Designing a nanobody against MoaE

The target is molybdenum cofactor biosynthesis protein MoaE from a Chloroflexota bacterium.

Target sequence: MSERYIEITSEEINFEKLYDFCNENHFGAVNVFFGVTRNFNNNKKVLFLEYEAYEEMSKKIINQIIDEMMNKWDIGKVAISHRFGRVNIGKISMILVISSKHRKNSISATDYFIDRLKEIVPIWKKEFYEDGENWLSSTPG

Starting nanobody, numbered sequentially along the chain: DVQLVESGGGLVQPGGSLRLSCAASESIAGIRLMAWYRQGPGEQRELVAVIARAGIPNYADSVKGRFTISRDNAKNMVYLLMSNLRPEDTAVYYCNRIPFAPWGQGTQVTVSS

Computed backbone of the complex, before any changes:
């Protein structure tokens, strides 16, 4: 049984699948982070987003980040799903779920993962405005 | 738009080394990801290595352990040190930011005995 689930998908993310993957009877905490798109950037109205990713390298780097987390904290399971392609405003762009016996470990690992994701994982977005488009290097967090 | 100029390519024997340079026309200190790519004849451009602002590198499996990417934010330079070169490394090499600026001309690397 795998202790991790890593997905990069063009479809809406199934939260229940990720939660059920991580939740087991002996864990006392399940920490969840939702990455959600927002409707303004730099005082311009954002119409929609398009995410791009180097899928193979992103999965490899995410695996490395999970290895780092498991060496640093006593966590159980990790599930991560990130969107690519078009994501409408207000929709979920990514979900991270981490289970652990004690809450401090899953909370700390969540914070670490998000920082590392935004720093080193080659997933990026293009925002589409009424008067053009602009690439951004990472997801807003 | 930042302009990117690649240099340092050439003809080298298998097992040899080359150091590629990428000069940026503007500051790269604020750019999260800089990367090297390569494109062989009739192939799609592929990601070879990526380096984060703080200098954390990541590599495609095909070059891991043989190539080293680095960036000098003060000089607006990105480098690719290629060691133990193989014929399959023959390609035009490009640097860019992620998300992309206009592509440069690239620099040809040919590995042949």

All structures and effects described here come from a predictive model rather than from measurement, and real binding may differ.

It seems from the model that lysine in place of the nanobody's Arg32 is highly unfavorable to binding. In the starting design, which is the first parent, this CDR1 arginine hydrogen bonds to the backbone of target residues Lys118, Val121, Ile123 and Ser137. Lysine keeps the positive charge, yet the model finds no reliable placement for the variant. Arginine's flat guanidinium group can donate hydrogen bonds to several carbonyls at once, and lysine's single amino group probably cannot span the same set.

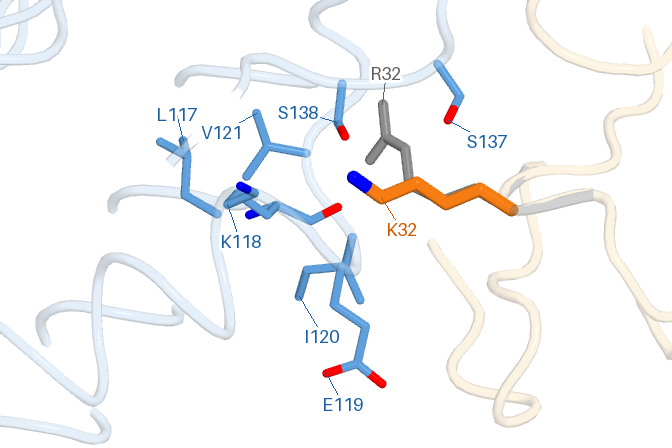
Lysine (orange) in place of Arg32 (gray), with the variant overlaid on the parent's pose and target residues in blue, including Lys118, Val121 and Ser137. Each close-up shows one of several predicted models, with close polar atoms joined by dashes; the text follows the consensus of the predictions, so the two can differ.

In the computational screen, isoleucine in place of Val50 is predicted to strengthen binding. The valine, in CDR2, only grazes the target's Met57, whereas isoleucine rests against both Met57 and Pro122. One extra carbon appears to fill space between a target helix and loop while keeping the side chain nonpolar and branched. This variant becomes the parent.

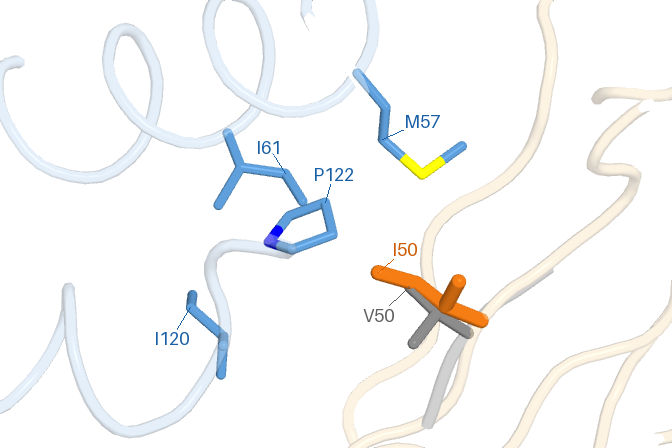
Isoleucine in place of Val50, with the target's Met57, Ile61, Ile120 and Pro122.

Consider arginine in place of Pro99. Relative to the parent, the predicted affinity is sharply lowered. This CDR3 proline lies against the target's Trp124, Leu136 and Ser137, and with arginine there the complex cannot be modelled with confidence. A long, charged side chain is presumably a poor substitute for a compact ring that also restrains the backbone.

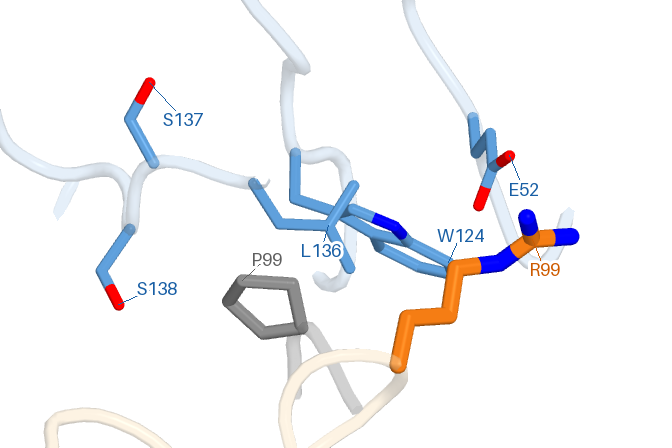
Arginine in place of Pro99, overlaid on the parent's pose near the target's Trp124, Leu136 and Ser137.

For lysine in place of Arg32, now in the parent carrying Ile50, predicted binding deteriorates greatly. Here the arginine hydrogen bonds to the backbone of the target's Lys118, Val121 and Ile123. Lysine retains only the bond to Lys118, although both side chains touch Glu119. The comparison suggests that charge alone is insufficient and that the bonds to Val121 and Ile123 matter.

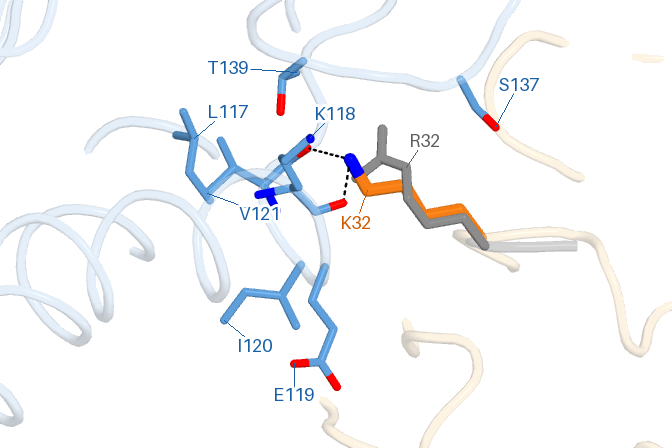
Lysine in place of Arg32, with the target's Lys118, Glu119 and Val121.

With serine in place of Pro99, the nanobody is expected to bind more loosely. Serine just reaches the target's Trp124 and gives up the proline's contacts with Leu136 and Ser137. The penalty is smaller than with arginine, but since both a small and a large polar residue fall short, the ring's nonpolar surface or its rigidity is probably what counts.

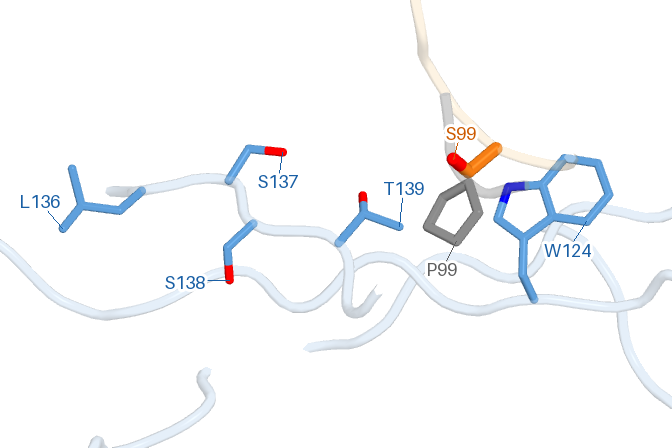
Serine in place of Pro99, with the target's Trp124, Leu136 and Ser137.

With arginine in place of Tyr59, modelled engagement with the target remains about steady. This CDR2 residue hydrogen bonds to the target's Lys60 through its own backbone, and arginine does the same. A main-chain contact can survive a considerable change of side chain, which likely explains the tolerance. The parent keeps its tyrosine.

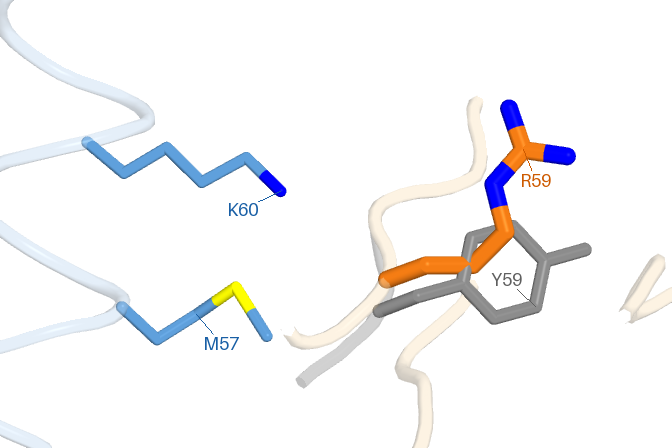
Arginine in place of Tyr59, with the target's Met57 and Lys60.

Tyrosine in place of Ala54 seems, in the prediction, to be of little consequence for binding. Both residues at this CDR2 position merely brush the target's Glu119. The aromatic ring finds no new partner, suggesting that the position lies at the rim of the interface, where added bulk is neither used nor penalized. The swap is not kept.

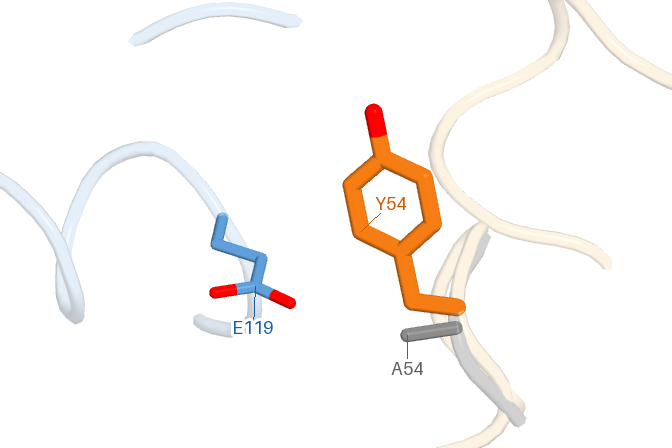
Tyrosine in place of Ala54, beside the target's Glu119.

Proline in place of Ile98 is predicted to leave binding essentially unchanged. Like the isoleucine, this CDR3 proline sits against the target's Tyr54 and Trp124. It adds a hydrogen bond from its backbone to Trp124, and the nanobody's Leu33 also comes into contact with that tryptophan. The contacts do not explain why these gains bring no benefit, and Ile98 stays in the parent.

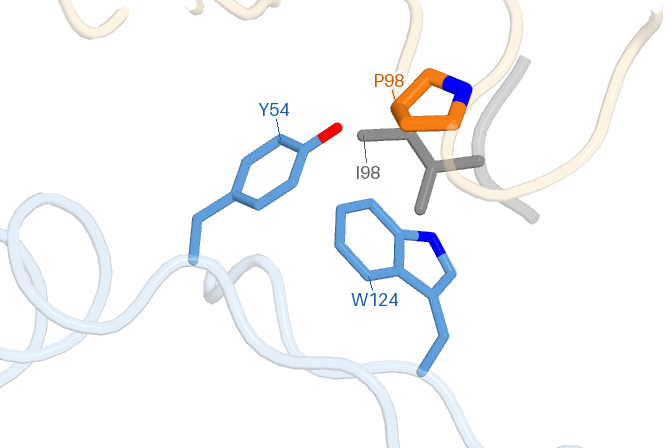
Proline in place of Ile98, with the target's Tyr54 and Trp124.

Consider isoleucine in place of Ala52. The computed affinity falls far below the parent's. The alanine, in CDR2, makes only glancing contact with the target's Glu119 and Ile120, and the variant has no dependable binding pose. Light contact need not mean spare room: a branched side chain may crowd this end of the target helix or disturb the nanobody's own loop.

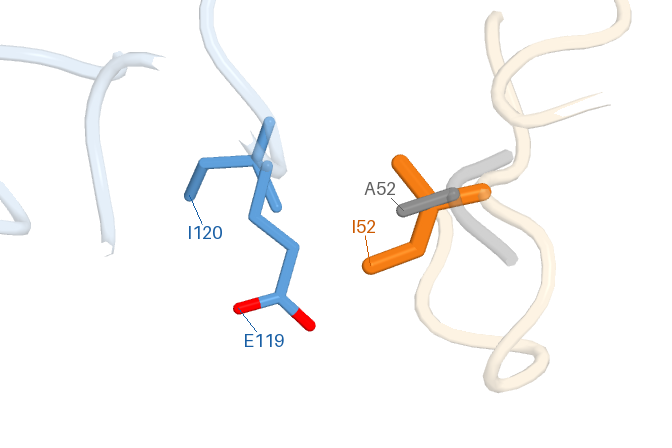
Isoleucine in place of Ala52, with the target's Glu119 and Ile120.

For arginine in place of Ile50, predicted binding deteriorates severely. The isoleucine is lodged against the target's Met57 and Pro122, and with arginine the model no longer settles on a credible complex. Burying a large charged group among nonpolar neighbors is likely costly. Together with valine, this suggests a site that rewards a close hydrophobic fit rather than size as such.

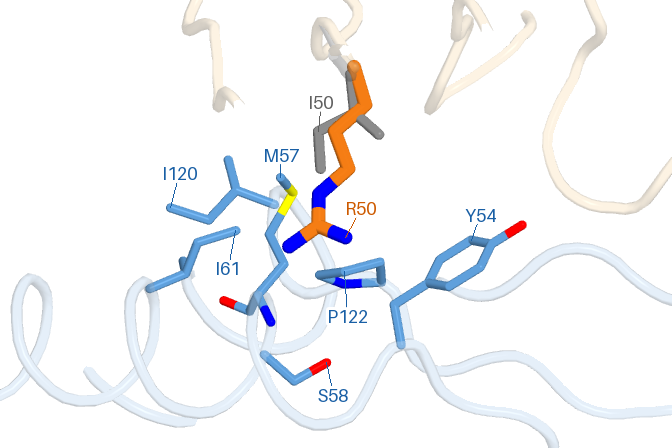
Arginine in place of Ile50, overlaid on the parent's pose near the target's Met57, Ile61 and Pro122.

With valine in place of Leu33, the nanobody is expected to bind much more loosely. This CDR1 leucine contacts the target's Ile120 and Pro122, while the variant's position on the target is left uncertain. Valine is just as nonpolar in character, but it is shorter and branches closer to the backbone, so it may fail to reach the same surface.

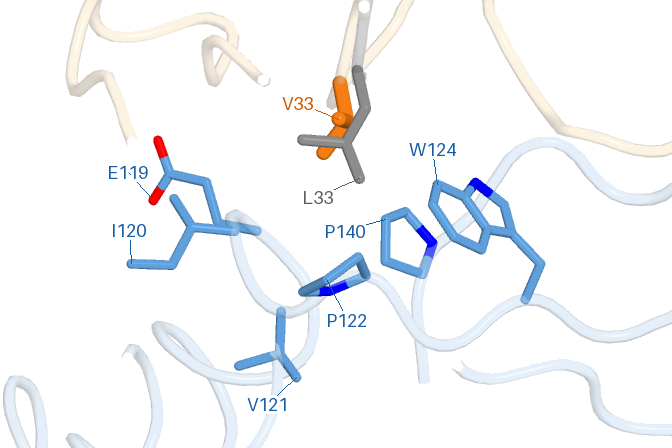
Valine in place of Leu33, with the target's Ile120, Pro122 and Trp124.

With glutamate in place of Arg32, modelled engagement fades drastically. The arginine's bonds to the backbone of the target's Lys118, Val121 and Ile123 depend on hydrogen bond donors, which a carboxylate lacks. No trustworthy pose emerges. A negative charge facing carbonyl oxygens, close to the target's Glu119, is probably repelled as well.

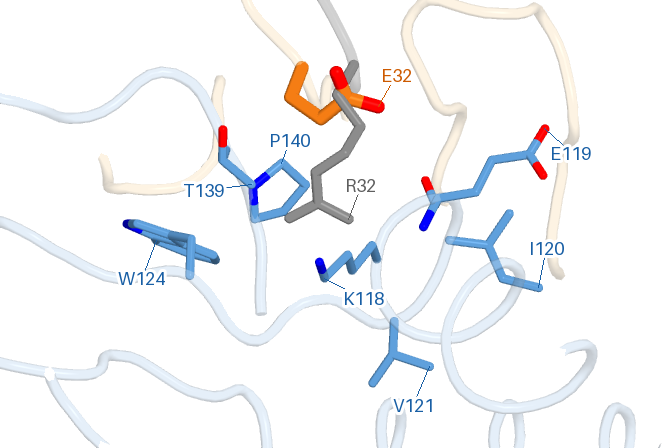
Glutamate in place of Arg32, with the target's Lys118, Glu119 and Val121.

It seems that glycine in place of Ile98 is favorable to predicted binding. Glycine loses the contact with the target's Tyr54 and only skims Trp124, but the interface shifts around it. The nanobody's Arg97 gains a hydrogen bond from its backbone to Trp124, Leu33 meets that same tryptophan, and framework residue Leu47 reaches the target's Pro122. In exchange, the nanobody's Arg32 loses its bond to Lys118 and its contact with Glu119, and framework residue Tyr37 loses its hydrogen bond to Tyr54.

Removing the side chain may give CDR3 the room or flexibility to settle along the target strand bearing Trp124. Proline also brought Leu33 to this tryptophan, without benefit, so that contact alone is unlikely to be the explanation. The glycine variant becomes the parent.

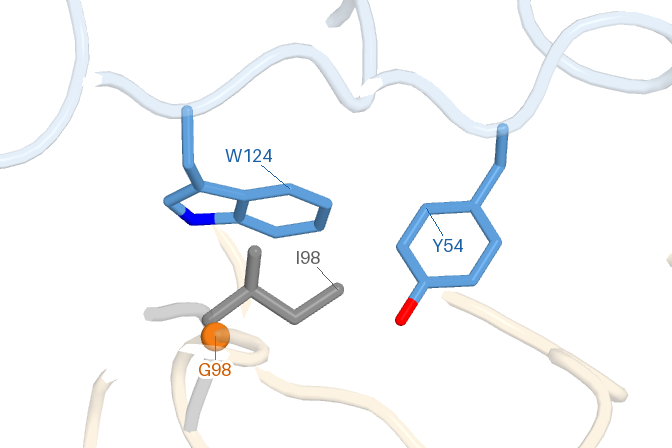
Glycine in place of Ile98, with the target's Tyr54 and Trp124.

In the screen, glutamine in place of Arg32 is predicted to weaken binding. The parent's arginine bonds to the backbone of the target's Val121 and Ile123, whereas glutamine simply leans on Glu119. Elsewhere, the nanobody's Leu33 parts from Pro122, and its Asn58 loses a hydrogen bond to the target's Gln64. The arginine may therefore help hold the wider interface in register.

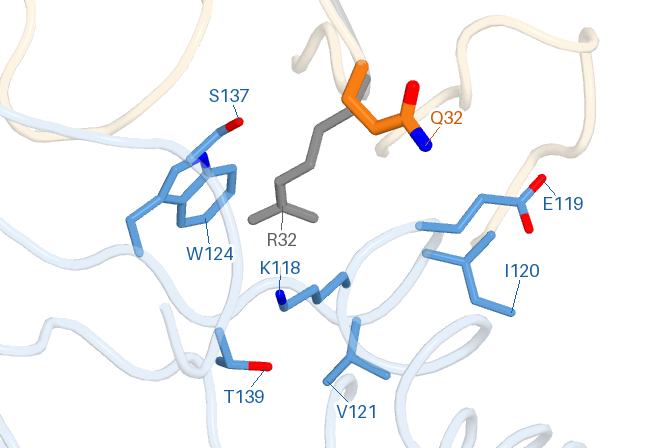
Glutamine in place of Arg32, with the target's Glu119, Val121 and Trp124.

Consider asparagine in place of Arg32. The predicted affinity is lowered relative to the parent. Asparagine touches the target's Thr139 but makes neither backbone bond. The nanobody's Asn58 trades its bond to Gln64 for contact with Met57, and Pro99 leaves the target's Tyr54. An amide can donate hydrogen bonds, but this one is probably too short to deliver them where arginine does.

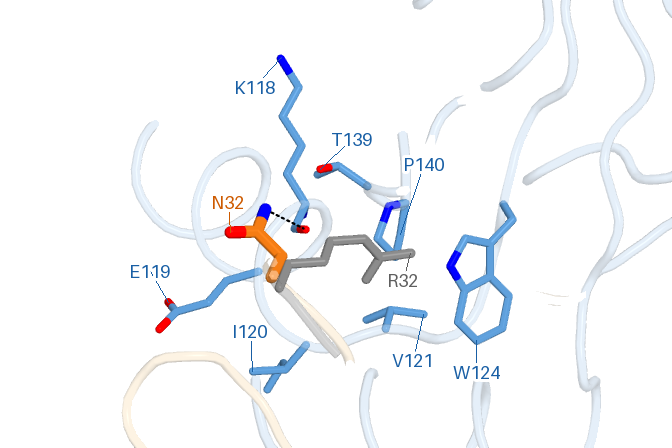
Asparagine in place of Arg32, with the target's Val121, Trp124 and Thr139.

For valine in place of Arg32, computed binding deteriorates steeply. Valine lies against the target's Glu119 and Ser137, and the bonds to Val121 and Ile123 disappear. Its side chain offers nothing to backbone carbonyls, which may be why it fares worse than either amide in the same parent.

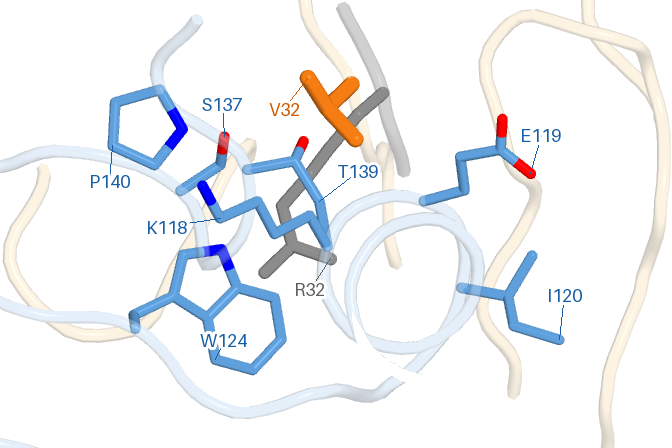
Valine in place of Arg32, with the target's Glu119, Trp124 and Ser137.

With aspartate in place of Asn58, the nanobody is expected to bind far more loosely. This CDR2 asparagine rests on the target's Ile61 and hydrogen bonds to Gln64. Aspartate keeps the first contact but exchanges the second for a salt bridge with Lys60. That lysine already pairs with the nanobody's Asp61 in the parent, so a second acid may add little while paying to shed water beside Ile61. The contacts alone do not account for so large a drop.

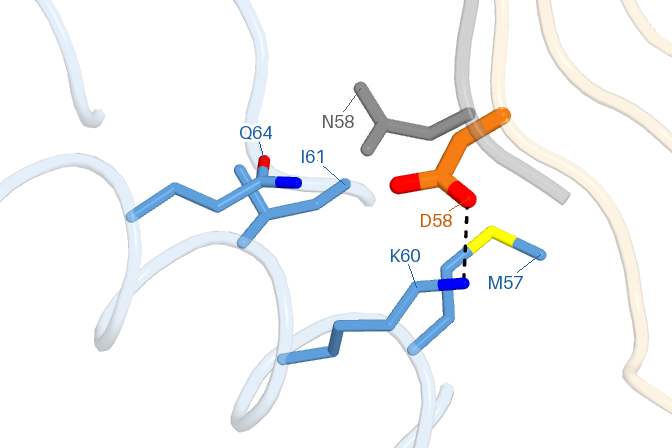
Aspartate in place of Asn58, with the target's Lys60, Ile61 and Gln64.

With leucine in place of Arg32, modelled engagement fades greatly. Leucine contacts the target's Ser137 but cannot form the bonds to Val121 and Ile123. The nanobody's Leu33 also loses touch with Pro122, as does its Pro99 with Tyr54. As with valine, nonpolar contact appears unable to replace the arginine's hydrogen bonds, and the parent stands.

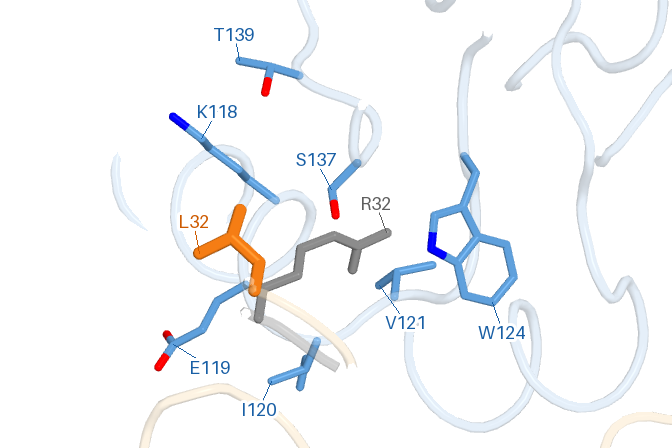
Leucine in place of Arg32, with the target's Glu119, Val121 and Ser137.

The best design thus carries two swaps, isoleucine in place of Val50 and glycine in place of Ile98. It is predicted to bind far better than the starting nanobody, although the modelled interface is only moderately certain.

Final sequence: DVQLVESGGGLVQPGGSLRLSCAASESIAGIRLMAWYRQGPGEQRELVAIIARAGIPNYADSVKGRFTISRDNAKNMVYLLMSNLRPEDTAVYYCNRGPFAPWGQGTQVTVSS

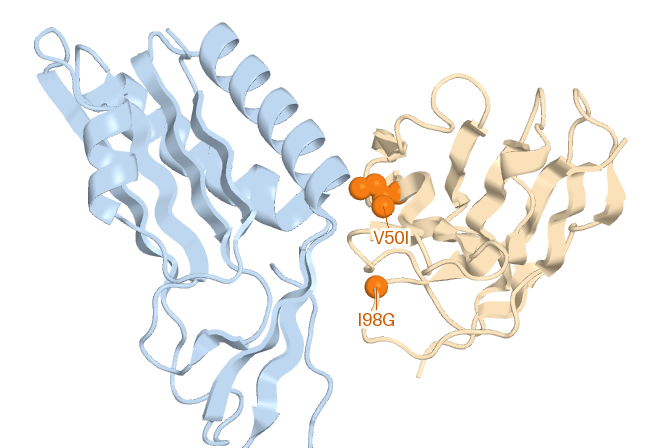
The final complex, with the target in pale blue, the nanobody in pale orange and the side chains that differ from the start as orange spheres.

Against this face of MoaE, the predictions favor arginine at nanobody position 32, donating hydrogen bonds to the backbone of the target's Val121 and Ile123. None of the charged, amide or nonpolar replacements tested matches it. They also favor well-fitted hydrophobic side chains around the target's Met57, Ile120 and Pro122: leucine at nanobody position 33 and isoleucine at 50. Framework residues Tyr37 and Leu47, which were not varied, cover the target's Tyr54.

In CDR3, the model prefers glycine at 98 and proline at 99, an arrangement in which the backbone of Arg97 bonds to the target's Trp124 and the untested Phe100 lies across the target's Glu50, Glu52 and Trp124 through Lys126. In CDR2, it prefers a small residue at 52 and a neutral amide at 58 facing the target's Gln64, while positions 54 and 59 each tolerate the swap tried. The changes it disfavors are arginine at the packed positions 50 and 99, serine at 99, a shorter side chain at 33, branched bulk at 52, an acid at 58 and the loss of arginine at 32.